# Reading a nanobody interface, swap by swap

The target is an ABM domain-containing protein from a marine metagenome.

Target sequence: MKYAVMTTWKHTTPIDWDDMKATITGLPVGTRIQWFEINEHNHGSFGTYASQEVYEDFKATIAAYRKEQIGSREIEMTMEAVGPIHVDVEN

Starting nanobody, numbered sequentially rather than by an antibody scheme: EVQLVESGGGVVQPGGSLRLSCVASRITRRLNLMAWYRQTPGNQRDWLATILSSDFTIYADSVKGRFTVSRDNAKNTVYLQMNSLRPEDTALYYCRDLTYGYWGQGTLVTVSS

Predicted structure:
């Protein structure tokens, strides 16, 4: 069953979106993650994963990326919501 | 069909070095999202490092500064260079294709005097 993950983050240094685009160049099969700007010091992500197992296997990589690239600039997760996707409608 | 085979494990003294290799066979596409894990008896596999298709590398705190992951796309091979080895690094080491979820069979590293 597909799995949804939503997060928001607060940070002292603005995200370098060009660096993120150049660095994160591949995801597990059936995974889509969108990173978006909220303001200069806050960003979020929407993620869908093929399963909870796929998310659990990949989250260590993404967490470490944030810590190394962004978290050295003081970063904190402000919200996380996760769960199975029961309804998936698309045009 | 993709098969991942690790090699380069063995017995080494504390402070020593080893280089592990992970060769992907029967692959028709570039290796993309590759990672290394290790496992001690009775425990879950621990994530160590990931290399992205951009060659960006990410490490667990426990190995940062001692281990280096690299890739040779021409050989469909991912490496783990392990330096300053400690007895607590003794484990079965696995590579994983995170794109498709495939595991290798593992290679044993023993660090003892």
């Amino acid at each position: 069953m597909k799995y949804a993950v939503m997060t928001t983050w607060k940070h002292t240094t603005p995200i370098d979106w060009d660096d993120m685009k150049a660095t994160i160049t591949g995801l597990p099969v059936g995974t889509r993650i969108q990173w978006f700007e909220i303001n200069e010091h806050n960003h979020g992500s929407f993620g869908t994963y093929a399963s909870q197992e796929v998310y659990e296997d990949f989250k260590a990589t993404i967490a470490a990326y944030r810590k190394e690239q962004i978290g050295s600039r003081e970063i904190e997760m402000t919200m996380e919501a996760v769960g199975p996707i029961h309804v998936d409608v698309e045009n | 069909e993709v098969q991942l085979v690790e090699s380069g494990g063995g017995v080494v003294q504390p402070g020593g070095s080893l280089r592990l290799s992970c060769v992907a066979s029967r692959i028709t596409r570039r290796l993309n999202l590759m990672a290394w894990y290790r496992q001690t008896p009775g425990n879950q596999r621990d994530w160590l490092a990931t290399i992205l298709s951009s060659d960006f590398t990410i490490y667990a705190d426990s190995v940062k500064g001692r281990f280096t992951v690299s890739r040779d796309n021409a050989k469909n091979t991912v490496y783990l260079q392990m330096n300053s080895l400690r007895p607590e690094d003794t484990a079965l080491y696995y590579c994983r294709d995170l794109t498709y979820g495939y595991w290798g069979q593992g290679t044993l590293v023993t660090v003892s005097s």

Every structure and every effect on binding described here is a computer prediction, not a measurement.

## The CDR1 and CDR3 contacts

Problem: Binder N32 only grazes target T25 and G26, and binder L98 grazes target P28, D57 and T61. What do N32D and L98P do together?

Solution: The variant is expected to be a much weaker binder, and it has no reliable placement on the target. Proline may distort CDR3, or the new charge may be unwelcome. The starting design remains the incumbent, meaning the best so far.

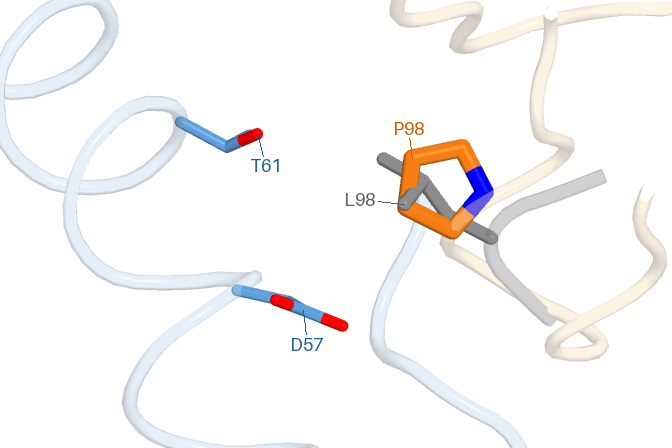
L98P near target D57 and T61, with the old side chain gray, the new one orange and target residues blue. In every panel, a dashed line is a polar contact in that particular model; only those that persist from model to model count as bonds in the text.

Problem: Binder L33 rests against target L27, P28 and F58. Binder S54 touches target T23 and T25 and hydrogen-bonds to both. How do L33I and S54T fare?

Solution: This pair is computed to be strongly unfavorable, with no dependable binding geometry. Both swaps put a branch next to the backbone, which could crowd a close fit.

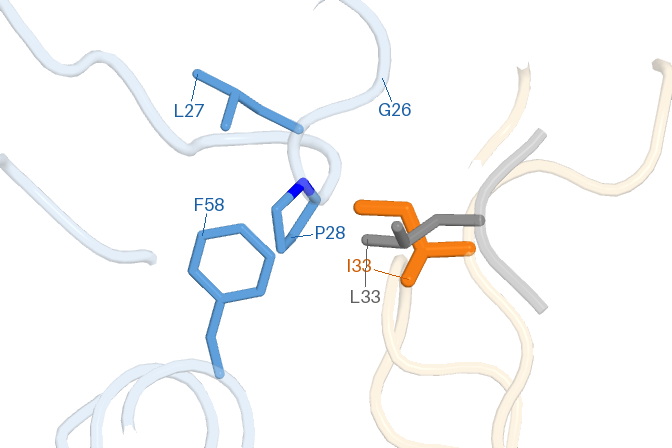
L33I beside target G26, L27, P28 and F58.

Problem: Binder L33 meets target L27, P28 and F58, while Y59 brushes target A64 and L98 brushes target P28, D57 and T61. What follows from L33M, Y59L and L98F?

Solution: A much weaker binder is expected. The side chains are all still hydrophobic, so shape may be the trouble, but the complex is too uncertain to show where.

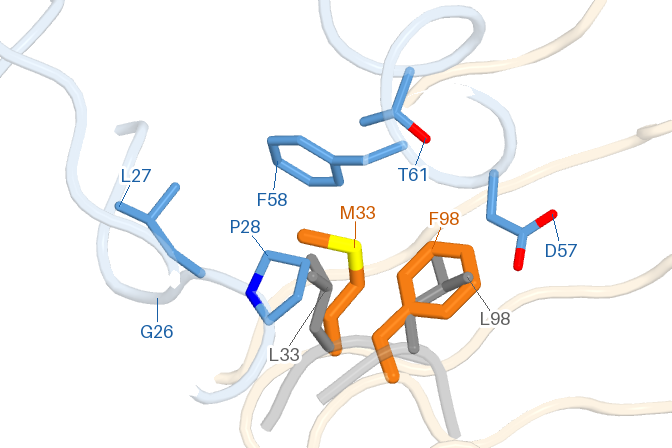
L33M and L98F overlaid on the incumbent's pose, with target G26, L27, P28, D57, F58 and T61.

## The polar contacts of CDR2

Problem: Binder S53 hydrogen-bonds to the side chain and backbone of target T25, and binder R96 forms a salt bridge with target D57. What happens with S53Q and R96Q?

Solution: The swaps are computed to be highly unfavorable, and no trustworthy complex emerges. Glutamine cannot replace arginine's charge and may be too long for serine's place. Either could be responsible.

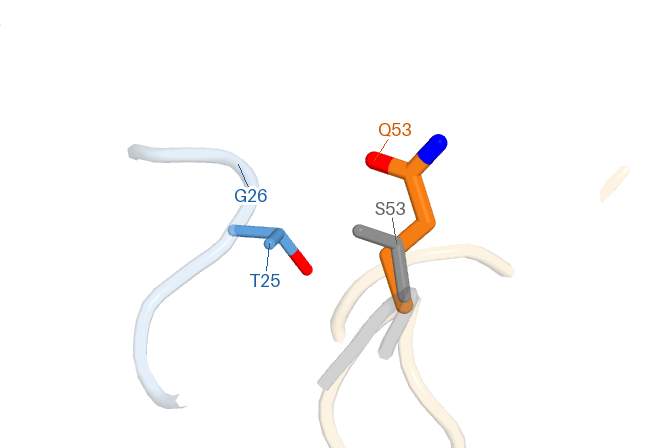
S53Q next to target T25 and G26.

Problem: Binder S53 bonds to target T25, I58 lies against target A64 and Y65, and T99 pairs backbone to backbone with target V29. How does a variant with S53R, I58M and T99I compare?

Solution: It is expected to be a far weaker binder, without a credible docking arrangement. Arginine may be too bulky beside target T25, though the other swaps could contribute.

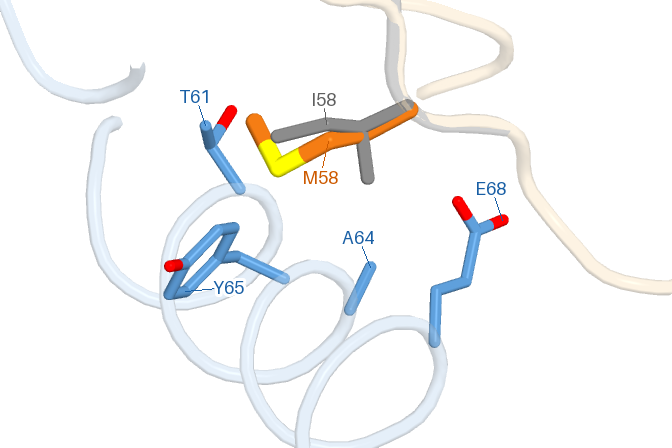
I58M overlaid on the incumbent's pose, with target T61, A64, Y65 and E68.

Problem: Binder S54 hydrogen-bonds to target T23 and T25, and binder F56 lies against target T23, Y65 and Q69. What is the effect of S54N with F56H?

Solution: The pair is computed to be about neutral, so the incumbent stays. N54 keeps the bond to the target T23 backbone but loses target T25. H56 still touches target T23 and hydrogen-bonds to target E68, whose salt bridge with binder K64 disappears. Gains and losses may cancel.

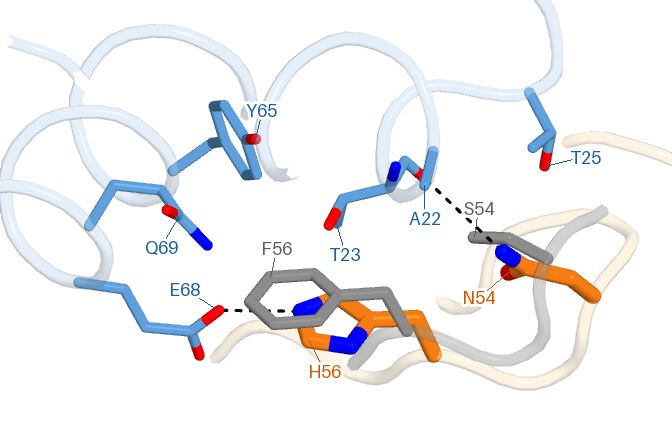
S54N and F56H among target A22, T23, T25, Y65, E68 and Q69.

Problem: Binder L52 touches target T23, Y59 skims target A64, and T99 makes a backbone bond to target V29. What comes of L52G, Y59R and T99L?

Solution: The combination is computed to be very unfavorable, leaving the binder's position unresolved. Glycine removes a packing side chain and may loosen CDR2, but its share of the damage is unknown.

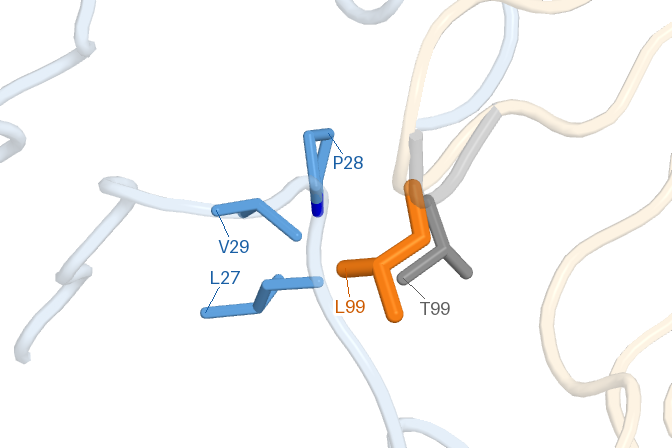
T99L overlaid on the incumbent's pose, with target L27, P28 and V29.

## Facing the target helices

Problem: Binder T50 hydrogen-bonds to target T61, F56 contacts target T23, Y65 and Q69, and L98 lightly touches target P28, D57 and T61. How do T50S, F56H and L98M perform?

Solution: This variant is expected to be a stronger binder and becomes the incumbent. S50 keeps the bond to target T61, H56 bonds to target E68, and M98 settles against target D57. Binder L52 gains target I24, while binder L33 loses target L27 and the K64 salt bridge goes. Histidine's polar ring and methionine's flexibility may both help, but this variant cannot separate them.

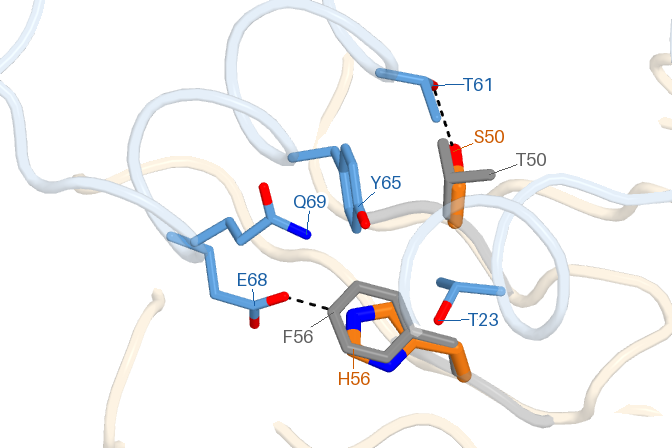
F56H and T50S with target T23, T61, Y65, E68 and Q69.

Problem: Binder S54 bonds to target T23 and T25, H56 bonds to target E68, and M98 leans on target D57. What do S54V, H56L and M98L bring?

Solution: They are computed to be strongly unfavorable. V54 has no lasting contact, L56 lies against target T23, Y65 and Q69, and L98 touches the target only lightly. Binder K64 regains its salt bridge, but binder D61 nears the like charge of target E68, and binder L52 and S53 lose contacts. Trading hydrogen bonds for hydrophobic groups probably unseats CDR2.

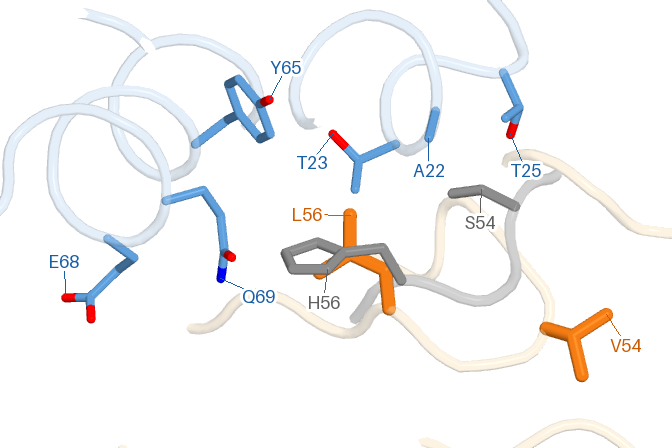
H56L and S54V with target A22, T23, T25, Y65, E68 and Q69.

Problem: Binder L33 contacts target P28 and F58, S54 bonds to target T23 and T25, and M98 meets target D57. Where do L33I, S54N and M98F leave the design?

Solution: The result is expected to be a weaker binder. I33 exchanges target P28 for G26, and F98 reaches target P28, D57, F58 and the V29 backbone. However, N54 merely brushes target T23, and binder L52 and H56 lose that residue. The loosening of CDR2 may outweigh the new packing.

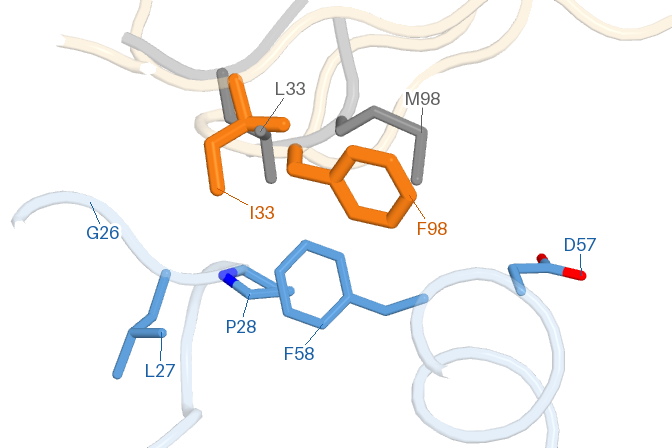
M98F and L33I with target G26, L27, P28, D57 and F58.

Problem: Binder H56 touches target T23 and hydrogen-bonds to target E68. What does the reversion H56F do alone?

Solution: It is computed to be unfavorable. F56 again contacts target T23, Y65 and Q69, and binder K64 recovers its salt bridge with target E68. The histidine bond seems to be worth more, perhaps because a lysine salt bridge is easily replaced by water.

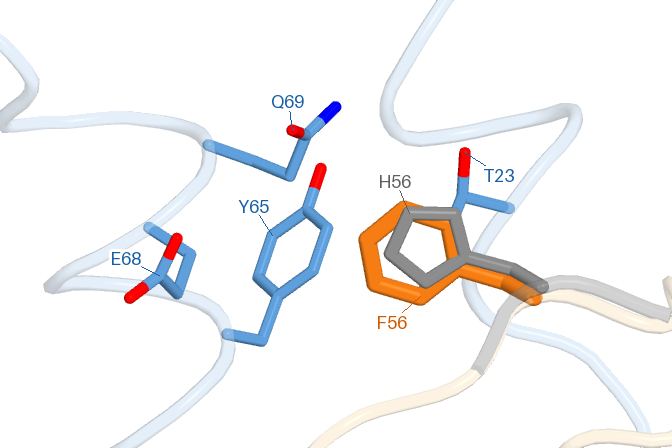
H56F beside target T23, Y65, E68 and Q69.

## Along the target loop

Problem: Binder L52 rests on target T23 and I24, S53 bonds to target T25, and S54 bonds to target T23 and T25. What results from L52I, S53L and S54R?

Solution: The variant is expected to be a much weaker binder. I52 hardly reaches target T23, L53 touches target T25 without bonding, and R54 moves to target A22. Losing the serines' hydrogen bonds is a likely cause.

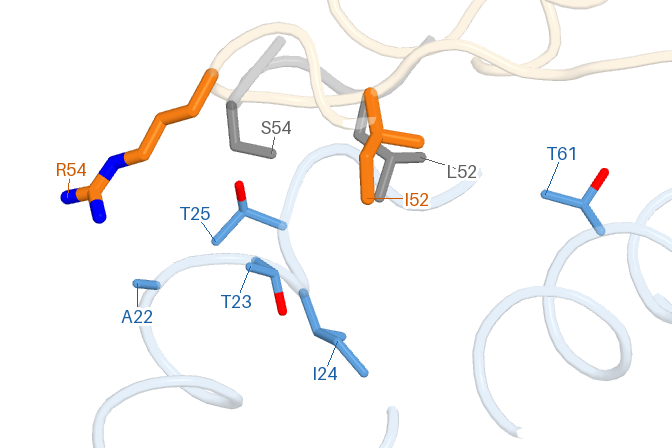
L52I and S54R with target A22, T23, I24, T25 and T61.

Problem: Binder S54 hydrogen-bonds to target T23 and T25, and binder Y100 lies against target V29. How do S54G and Y100W fare?

Solution: Together they are computed to be unfavorable. W100 keeps target V29 and binder M98 gains target F58, but G54 makes no steady contact and binder L52 loses target I24. The missing serine is the likelier explanation.

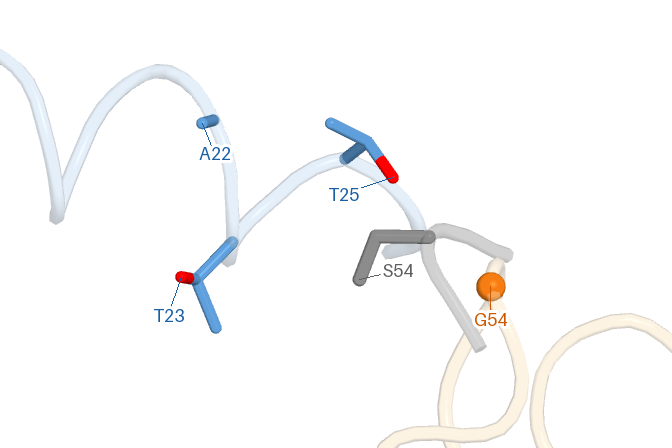
S54G near target A22, T23 and T25.

Problem: Binder M98 sits against target D57. What is the effect of M98F by itself?

Solution: A weaker binder is expected. F98 contacts target P28, D57 and F58 and makes a backbone bond to target V29, but binder T99 and Y100 both lose V29. The rigid ring appears to shift CDR3, gaining contacts at its neighbors' expense.

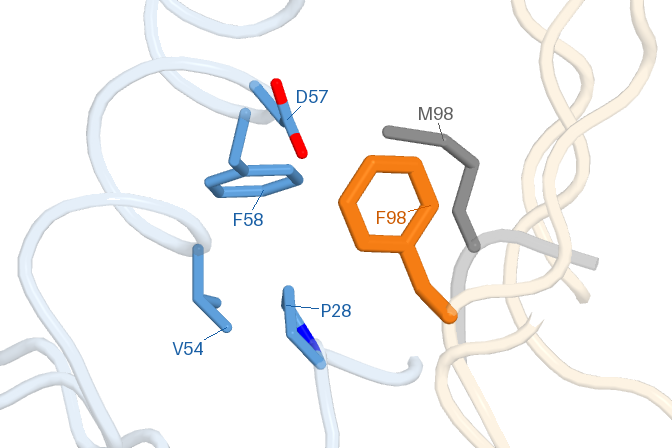
M98F with target P28, V54, D57 and F58.

## Where the target loop meets the helix

Problem: Binder L52 contacts target T23 and I24. What does L52F change?

Solution: The swap is computed to be favorable and joins the incumbent. F52 keeps those contacts and reaches target T61. Binder S53 and S54 now press against target T25, and S53 bonds to the target G26 backbone, although binder L33 loses target P28. The larger ring probably fills the space between the target's helices and steadies CDR2.

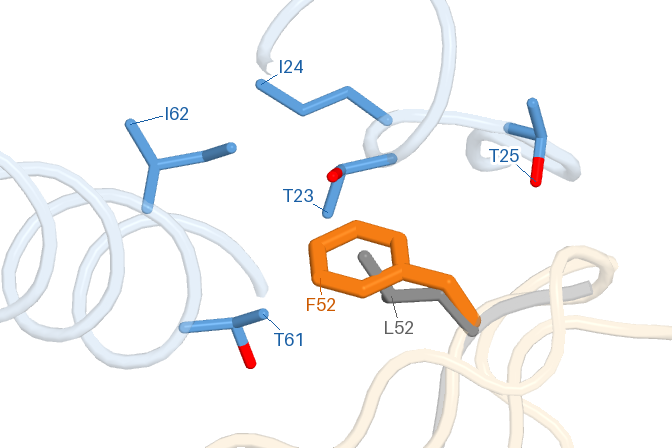
L52F among target T23, I24, T25, T61 and I62.

Problem: Binder F52 spans target T23, I24 and T61, while binder Y59 grazes target A64. What follows from F52I and Y59F?

Solution: This variant is expected to be a far weaker binder. I52 gives up the ring's contacts for target Y65 and a backbone bond to target T25, and binder S53 loses bonds to target T25 and G26. F59 still only grazes target A64, so position 52 is the likelier cause.

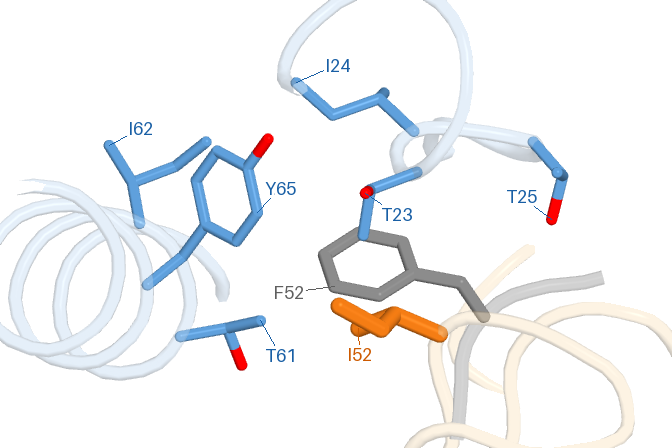
F52I with target T23, I24, T25, T61, I62 and Y65.

Problem: Binder L33 touches target F58, S50 bonds to target T61, and S53 bonds to target T25 and G26. How do L33M, S50Y and S53V compare?

Solution: They are computed to be highly unfavorable, and the binder cannot be placed reliably. Tyrosine may not fit against target T61, and valine lacks serine's hydroxyl.

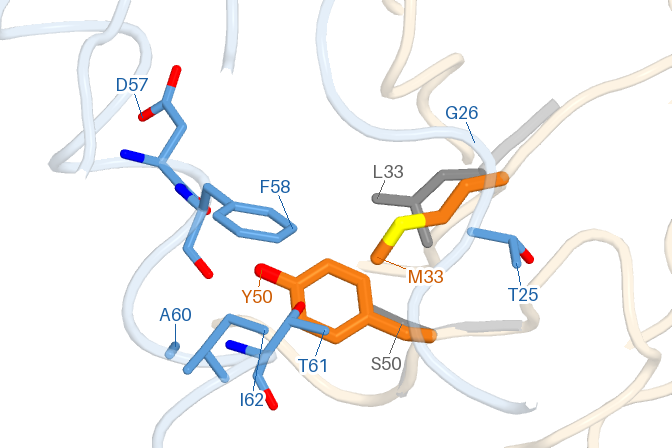
L33M and S50Y overlaid on the incumbent's pose, with target T25, G26, D57, F58, A60, T61 and I62.

Problem: Binder R29 has no lasting target contact, and binder I58 lies against target A64, Y65 and E68. What do R29I and I58L do?

Solution: The variant is expected to be a stronger binder and becomes the incumbent. L58 keeps those contacts and adds target T61, perhaps because branching farther from the backbone suits the helix surface. I29 stays out of contact, so the interface does not explain any part it plays.

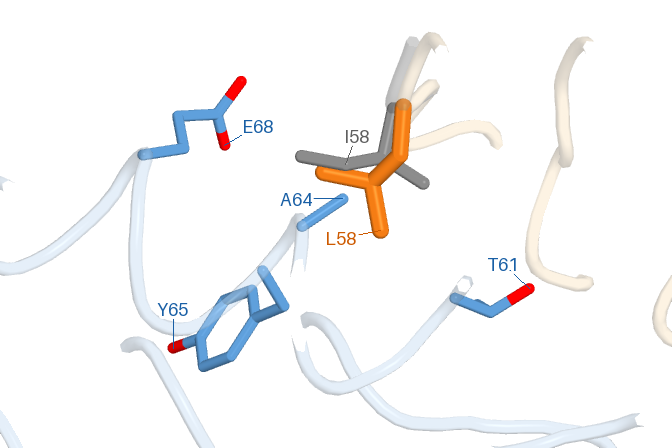
I58L against target T61, A64, Y65 and E68.

## The whole interface

The best design carries R29I, T50S, L52F, F56H, I58L and L98M. It is expected to be a much stronger binder than the start, and its interface is predicted with confidence.

Final sequence: EVQLVESGGGVVQPGGSLRLSCVASRITIRLNLMAWYRQTPGNQRDWLASIFSSDHTLYADSVKGRFTVSRDNAKNTVYLQMNSLRPEDTALYYCRDMTYGYWGQGTLVTVSS

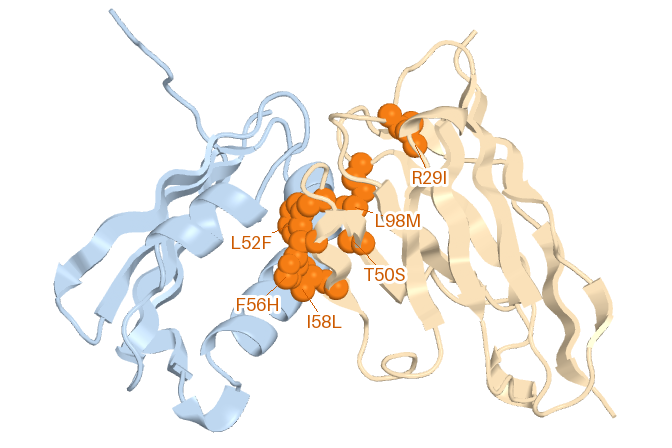
The final complex, with the target pale blue, the binder pale orange and side chains that differ from the start as orange spheres.

At target T23 to G26, the predictions favor a phenylalanine at binder 52, followed by small, hydrogen-bonding serines at 53 and 54. Along the target helix from T61 to E68, they favor a small hydroxyl at binder 50, histidine at 56 and leucine at 58. Binder W47 packs here too, and D61 pairs with target K67, though neither was varied.

Near target D57 and F58, the favored design has a positive charge at binder 96, a flexible methionine at 98 and leucine at 33, while binder T99 and Y100 hold target V29.

Single swaps support only the preferences at binder 52, 56 and 98; the rest are inferred from contacts and combined changes. The predictions argue against phenylalanine at 56 or 98, against shrinking the ring at 52, and against replacing the serines at 53 and 54 with bulky or nonpolar residues.